Student: The target is a DUF2769 domain-containing protein, and the binder is an 88-residue minibinder. Every effect on binding discussed here comes from a structure prediction model's scoring of the interface, not from an experiment.
Target sequence: MSKVPDTKEYLQQCICGGCPSYNQCMKDKSEGLYCAKAKSACEFEKNGCMCLACPLTSEFNLEKLYYCEIGASE
Starting binder: NNKKSLSARQLILLFEQMKEFVRSRGYSSELERFFDSLLEMVRRGASREDEEEVWREFERLKSLIDDPMDLYMMNLAVEHFVRYLRSQ

Structure prediction before any mutation:
């Protein structure tokens, strides 16, 4: 079970869609909230990561980068 | 609330990511230097007295950021630094 609940409210707070590493494949699949969900189904380049700036990082004490690569941790 | 403040190590990582963000978007090197200066302030032990200067510099640099989402993201990073300064 992830620290972050998989809810529409948290998806709306998610800033991954504005991240420099978020690409068109991810957008076309409406991906987001990786810290509560599985990793991205897309290939992508690491162009910088906004996870530590995300409000959810502070709220749930998240410590990792690139949740889009690793998904929610157990 | 201490849960909301990032540690010095987390801020160093965040500002390294912000420098990469600035480079990948092709923004002015002034923005990269700004985030590098925040990183160096974390390393040397900046204090609450530095908050006003940080915001003043960021406000001056905002005109270089022409994407509202990029501006929002960069502002979030600065807010985390200020929150850290206030916790010192």
């Amino acid at each position: 079970m992830s620290k972050v609940p998989d809810t529409k409210e948290y998806l709306q707070q998610c800033i991954c869609g504005g991240c420099p590493s978020y690409n068109q494949c991810m957008k076309d699949k409406s991906e987001g909230l990786y810290c509560a969900k599985a990793k991205s189904a897309c290939e992508f380049e690491k162009n910088g990561c906004m996870c530590l700036a995300c409000p959810l990082t502070s709220e749930f004490n998240l410590e990792k980068l690139y949740y889009c690569e690793i998904g929610a941790s157990e | 609330n201490n849960k909301k403040s990032l540690s010095a190590r987390q801020l160093i990582l965040l500002f390294e990511q912000m420098k990469e963000f600035v480079r990948s978007r092709g923004y002015s090197s002034e923005l990269e230097r700004f985030f590098d200066s925040l990183l160096e302030m974390v390393r040397r032990g900046a204090s609450r007295e530095d908050e006003e200067e940080v915001w003043r510099e960021f406000e001056r640099l905002k005109s270089l950021i022409d994407d509202p989402m990029d501006l929002y993201m960069m502002n979030l990073a600065v807010e985390h630094f200020v929150r850290y300064l206030r916790s010192q």
The first step combines K to H at position 4, in a loop, with M to I at position 73 and H to Q at position 80, both on helix 4. What happens?

Tutor: Together they are computed to be highly favorable, and all three are carried forward. Binder H4 gains hydrogen bonds to target S58 through its backbone and packs on N61, where K4 hardly reached S58. I73 keeps M73's contacts with target I15, G18 and M50. Q80 swaps H80's bond to the A53 backbone for one to the L52 backbone, and adds one to S58. The likely reason is a better-anchored edge around S58, though no mutation was tested alone.

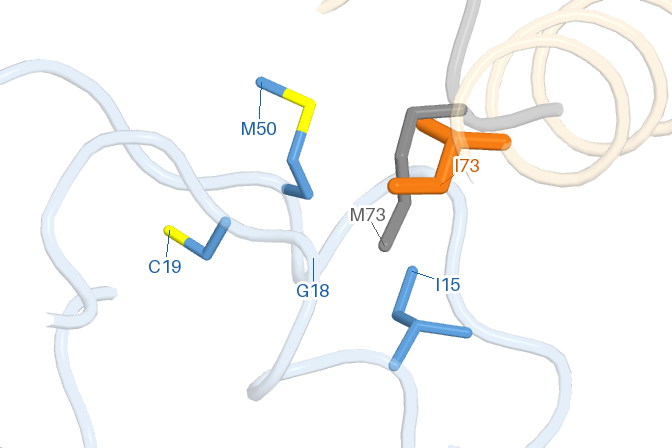
M to I at position 73, with target residues I15, G18, C19 and M50; the old side chain is gray, the new one orange and the target blue. These views use one predicted model apiece and draw its polar contacts as dashes; the text goes by what most predictions agree on, which may be fewer bonds.

Student: Next, on helix 1: Q to N at position 10, L to W at position 13 and Q to K at position 17?

Tutor: Predicted affinity decreases sharply, so the current lead stays. In the lead, Q10 and L13 pack on target L52, and Q17's side chain hydrogen-bonds to the backbone of C49. With the mutations, the model can't place the binder with confidence, leaving no new contacts to read. Bulky tryptophan may not fit where leucine did, but the blame can't be divided.

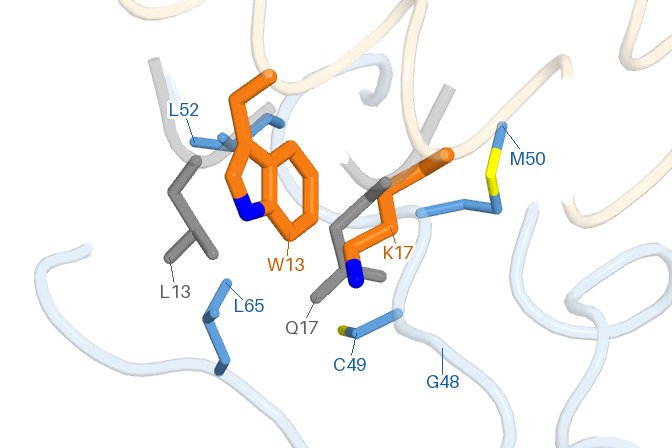
L to W at position 13 and Q to K at position 17, with target residues G48, C49, M50, L52 and L65.

Student: What about L to V at position 6, in the loop, with M to L at position 69 and A to E at position 77, both on helix 4?

Tutor: This set is computed to be strongly unfavorable, and the lead is unchanged. L6 packs on target L52, while M69 and A77 only graze G18 and A53. Again the predicted placement is lost. Valine's smaller side chain may fill less space against L52, and E77 brings a charge close to A53; the step can't separate them.

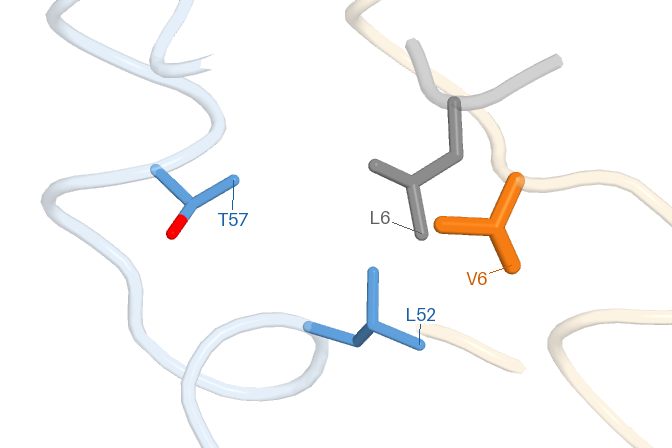
L to V at position 6, with target residues L52 and T57.

Student: Then F to L at position 21 on helix 1, L to I at position 39 on helix 2, and P to S at position 68 on helix 4?

Tutor: Predicted affinity decreases, though less drastically, and none is kept. L21 still packs on target P20 and M50, as F21 did. Positions 39 and 68 have no steady target contact before or after. Q80 loses its bond to the L52 backbone, which may contribute, but the contacts don't show which mutation is responsible.

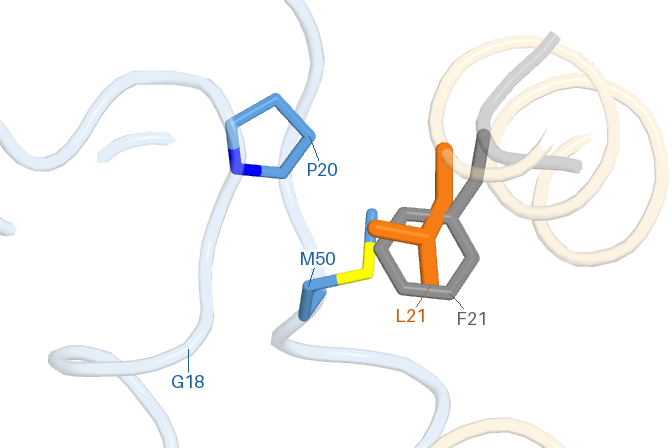
F to L at position 21, with target residues G18, P20 and M50.

Student: How does the lead take L to A at position 14 and R to D at position 25, both on helix 1, plus M to E at position 69 on helix 4?

Tutor: Badly: the combination is computed to be strongly unfavorable and is dropped. L14 packs on target L52 and A53, and R25's side chain bonds to the G18 backbone. No confident placement survives. A plausible inference is that alanine is too small to replace leucine's packing, while aspartate reverses arginine's charge.

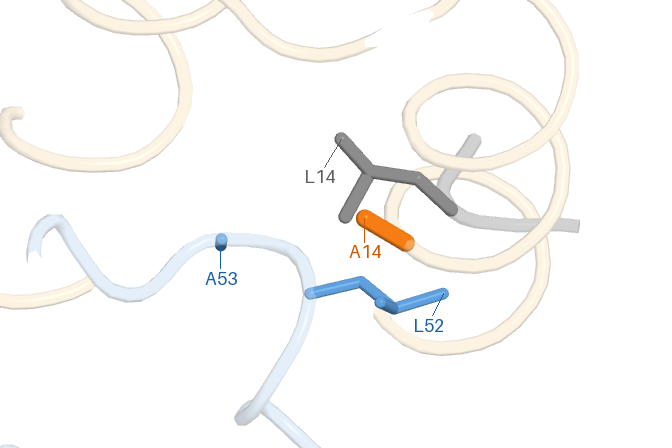
L to A at position 14, with target residues L52 and A53.

Student: And H to S at position 4, R to T at position 25 and Q to W at position 80?

Tutor: Predicted affinity again falls steeply, and the lead stands. All three positions hold hydrogen bonds in the lead: H4 to S58, R25 to the G18 backbone, and Q80 to both S58 and the L52 backbone. The predicted complex is no longer well defined. Tryptophan can't replace glutamine's amide, a likely but unisolated part of the loss.

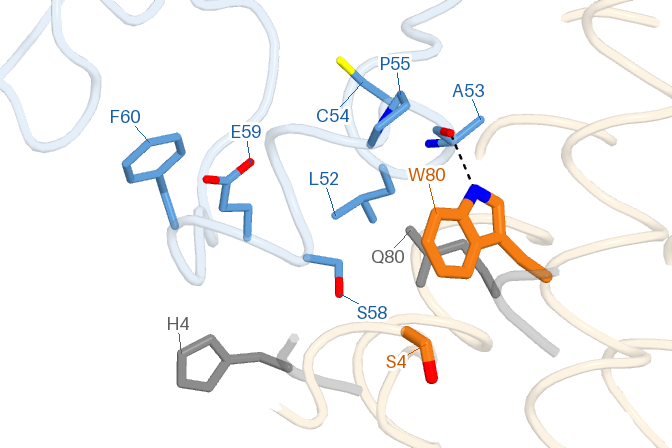
Q to W at position 80 and H to S at position 4, with target residues L52, A53, C54, P55, S58, E59 and F60.

Student: Now L to I at position 13 and E to I at position 20, both on helix 1, with E to S at position 49 on helix 3?

Tutor: This step is computed to be favorable, and all three mutations join the lead. I13 keeps the packing on target L52. I20 lightly touches N47 and G48, where E20 had no steady contact in the previous lead. S49, like E49, stays clear of the target. Trading a charge for a hydrophobic side chain at position 20 may help, even though H4 loses one of its bonds to S58.

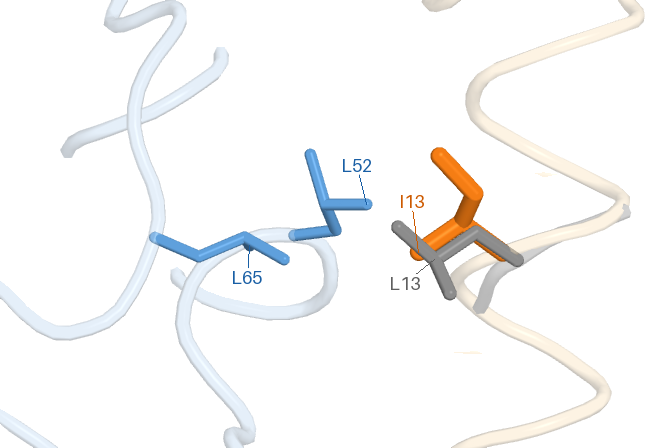
L to I at position 13, with target residues L52 and L65.

Student: What do M to W at position 18 on helix 1, and L to Y at position 76 and Q to M at position 80 on helix 4, do to this new lead?

Tutor: Predicted affinity drops heavily, so nothing is carried forward. L76 packs on target I15, A53 and P55; Q80 bonds to S58 and the L52 backbone; M18 sits lightly by M50. The model loses a confident placement. Methionine can't make glutamine's hydrogen bonds, and two larger aromatic side chains may crowd the surface.

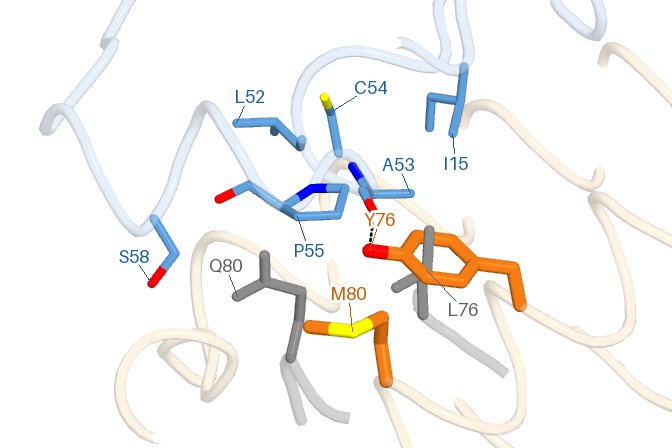
L to Y at position 76 and Q to M at position 80, with target residues I15, L52, A53, C54, P55 and S58.

Student: Suppose I goes back to E at position 20, with S to R at position 24 and Q to K at position 80?

Tutor: That is computed to be unfavorable, and the lead holds. Yet the new side chains make more bonds: R24 reaches the N47 backbone, and K80 reaches the backbones of L52 and C54 as well as S58. Against that, E20 loses I20's light touch on N47 and G48, and R83 loses its bond to S58. More contacts don't guarantee a better prediction, and these don't fully explain the result.

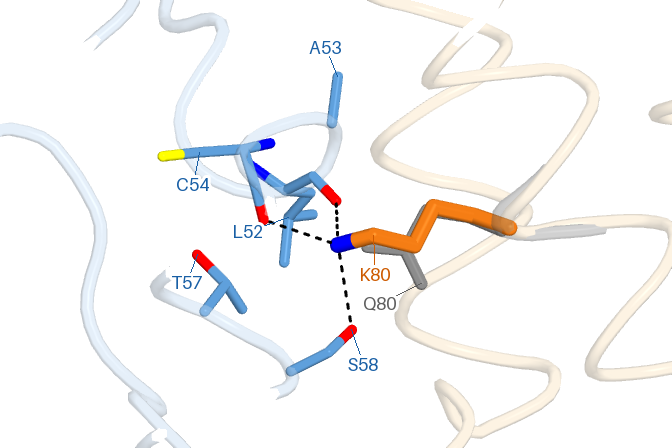
Q to K at position 80, with target residues L52, A53, C54, T57 and S58.

Student: Try K to I at position 3 in the loop, L to F at position 14 on helix 1, and M to V at position 69 on helix 4?

Tutor: Predicted affinity decreases greatly, and the lead remains. K3 packs on target S58, L14 on L52 and A53, and M69 on I15 and G18. None of this can be read with confidence afterward. Phenylalanine's rigid ring may not fit leucine's place, but all three positions touch the target, so the cause stays open.

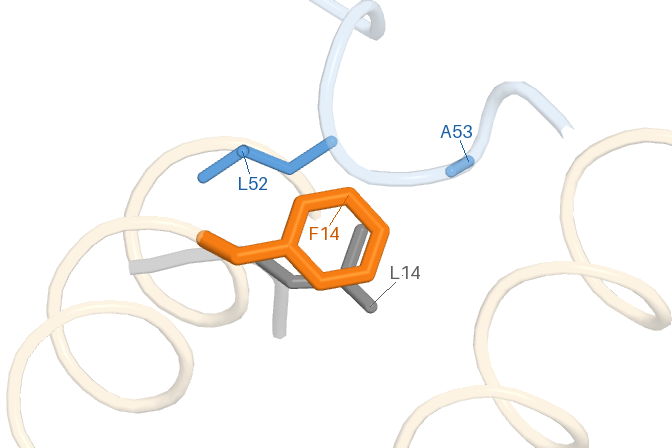
L to F at position 14, with target residues L52 and A53.

Student: F to L at position 21 returns, now with Y to L at position 27, in a loop, and E to R at position 40 on helix 2. Does the company matter?

Tutor: It seems to: this set is computed to be favorable, and all three are carried forward. L21 again keeps the packing on target P20 and M50. Positions 27 and 40 have no steady target contact either way, and M69 actually loses its packing on I15 and G18. The contacts don't explain the gain.

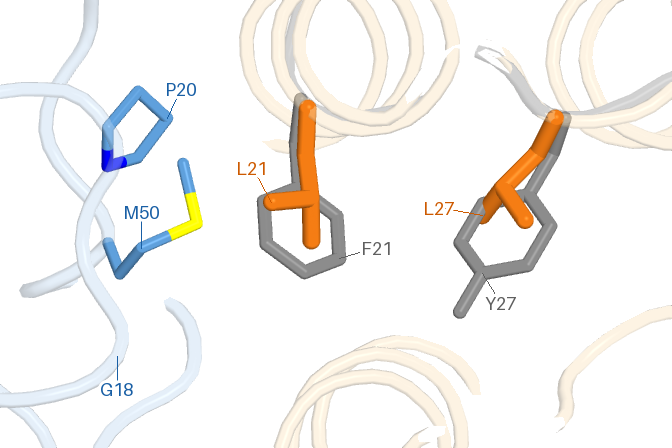
F to L at position 21 and Y to L at position 27, with target residues G18, P20 and M50.

Student: On helix 1 of that lead, what of M to V at position 18, I to Y at position 20 and R to I at position 25?

Tutor: They are computed to be strongly unfavorable together, and the lead is kept. V18 only grazes target M50, where M18 packed. Y20 gains packing on P20, but I25 loses the bond to the G18 backbone, which isoleucine's hydrocarbon side chain can't make. H4 and Q80 also lose bonds, so the damage probably isn't local.

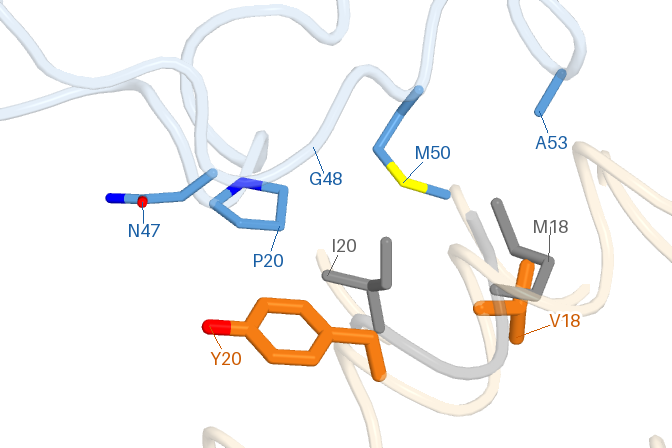
I to Y at position 20 and M to V at position 18, with target residues P20, N47, G48, M50 and A53.

Student: M to A at position 18, S to E at position 24 and L to I at position 76?

Tutor: Predicted affinity falls far below the lead's, which stays in place. A18 still packs on target M50, and E24 packs on P20. I76 holds I15 and A53 but loses P55, perhaps because its branched shape reaches differently from leucine's. Q10's packing on L52 and Q80's bond to the L52 backbone also go.

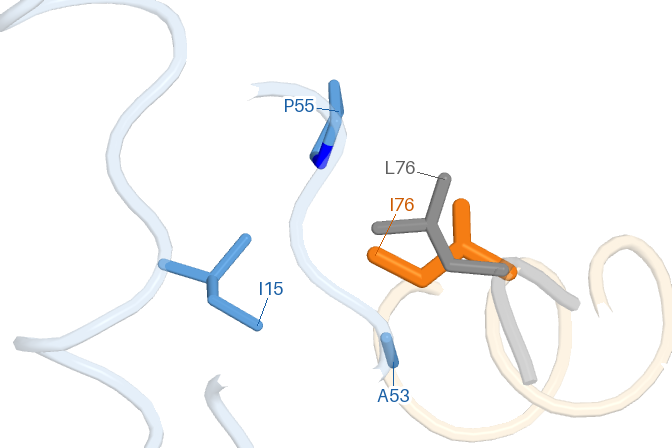
L to I at position 76, with target residues I15, A53 and P55.

Student: L to Y at position 6, L to W at position 14 and L to I at position 21?

Tutor: Highly unfavorable, by computation, and not carried forward. Y6 trades packing on target L52 for a bond to its backbone, W14 still packs on L52 and A53, and I21 swaps M50 for G48. The whole binder shifts: Q17 gains contacts with L65 and Y66, while H4 loses its backbone pairing with S58. The bulk of tryptophan and tyrosine may force that shift.

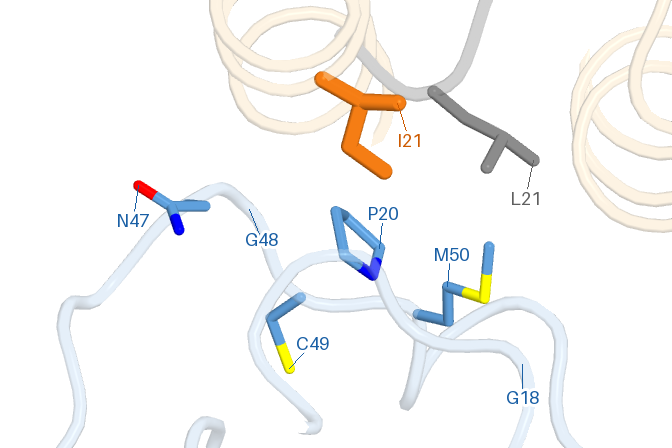
L to I at position 21, with target residues G18, P20, N47, G48, C49 and M50.

Student: And L to Y at position 6 with L back to F at position 21, plus R to Q at position 25?

Tutor: Predicted affinity is again much lower, and the lead survives. Y6 both packs on and bonds to target L52, and F21 packs on P20 and M50 just as L21 does. But Q25 loses the bond to the G18 backbone, and H4 loses its pairing with S58. Glutamine is shorter than arginine and uncharged, which may be why it falls short.

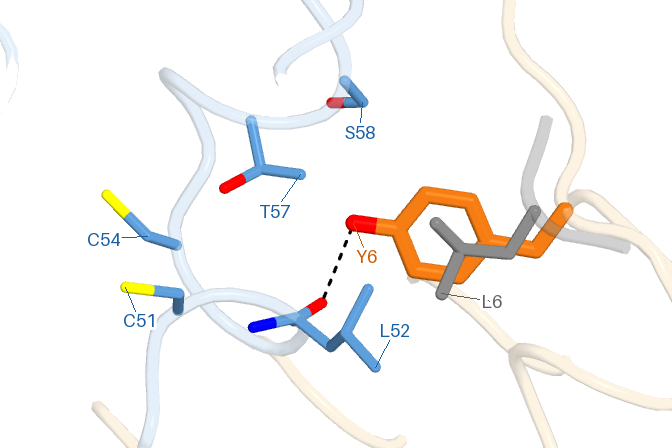
L to Y at position 6, with target residues C51, L52, C54, T57 and S58.

Student: What about K to R at position 3, with I to N at position 73 and L to T at position 76 on helix 4?

Tutor: The set is computed to be strongly unfavorable, so the lead is retained. N73 bonds to the target's G18 backbone but gives up packing on I15, and T76 leaves I15, A53 and P55 for M50. The binder shifts, and L14 loses L52. Putting polar side chains in a greasy patch is the likely problem, though R3 also changed.

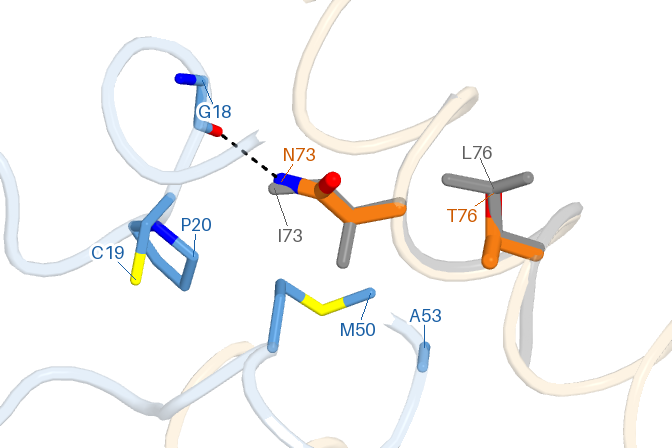
I to N at position 73 and L to T at position 76, with the old binder laid onto the new pose and target residues G18, C19, P20, M50 and A53.

Student: So which design finishes as the overall best?

Tutor: The lead from the step that joined L21, L27 and R40. Its predicted affinity is far above the starting design's, and its modelled interface is confident.
Final binder: NNKHSLSARQLIILFEQMKILVRSRGLSSELERFFDSLLRMVRRGASRSDEEEVWREFERLKSLIDDPMDLYIMNLAVEQFVRYLRSQ

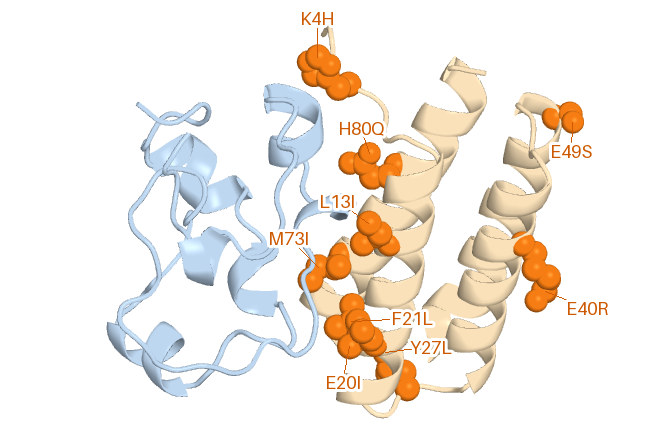
The whole final complex, with the target pale blue, the binder pale orange and the side chains that differ from the start as orange spheres.

Student: What does this target want from a binder?

Tutor: The predictions favor a hydrophobic core with hydrogen bonds around it. Leucines at 6, 14 and 76 cover target L52, A53, I15 and P55; every replacement tried there, smaller, larger or more polar, came in a heavily losing set. Isoleucine suits 73, facing I15, G18 and M50, and 13, facing L52. Methionine at 18 is favored over W, V or A beside M50.

Around that core, R25 bonds to the G18 backbone, and D, T, I and Q all appeared in heavily losing sets. Q80 bonds to S58 and the L52 backbone; W and M fared badly in their sets, and K's set lost less. H4 pairs with S58, and Q17 bonds to the C49 backbone.

Position 21 accepts F or L in contact terms, but its outcome varied with its partners. At 20, isoleucine is favored over glutamate or tyrosine. Avoid bulky aromatics in the leucine positions, polar side chains at 73 and 76, and the loss of R25 or Q80. Since mutations always came in threes, these remain tendencies, not proof about any single residue.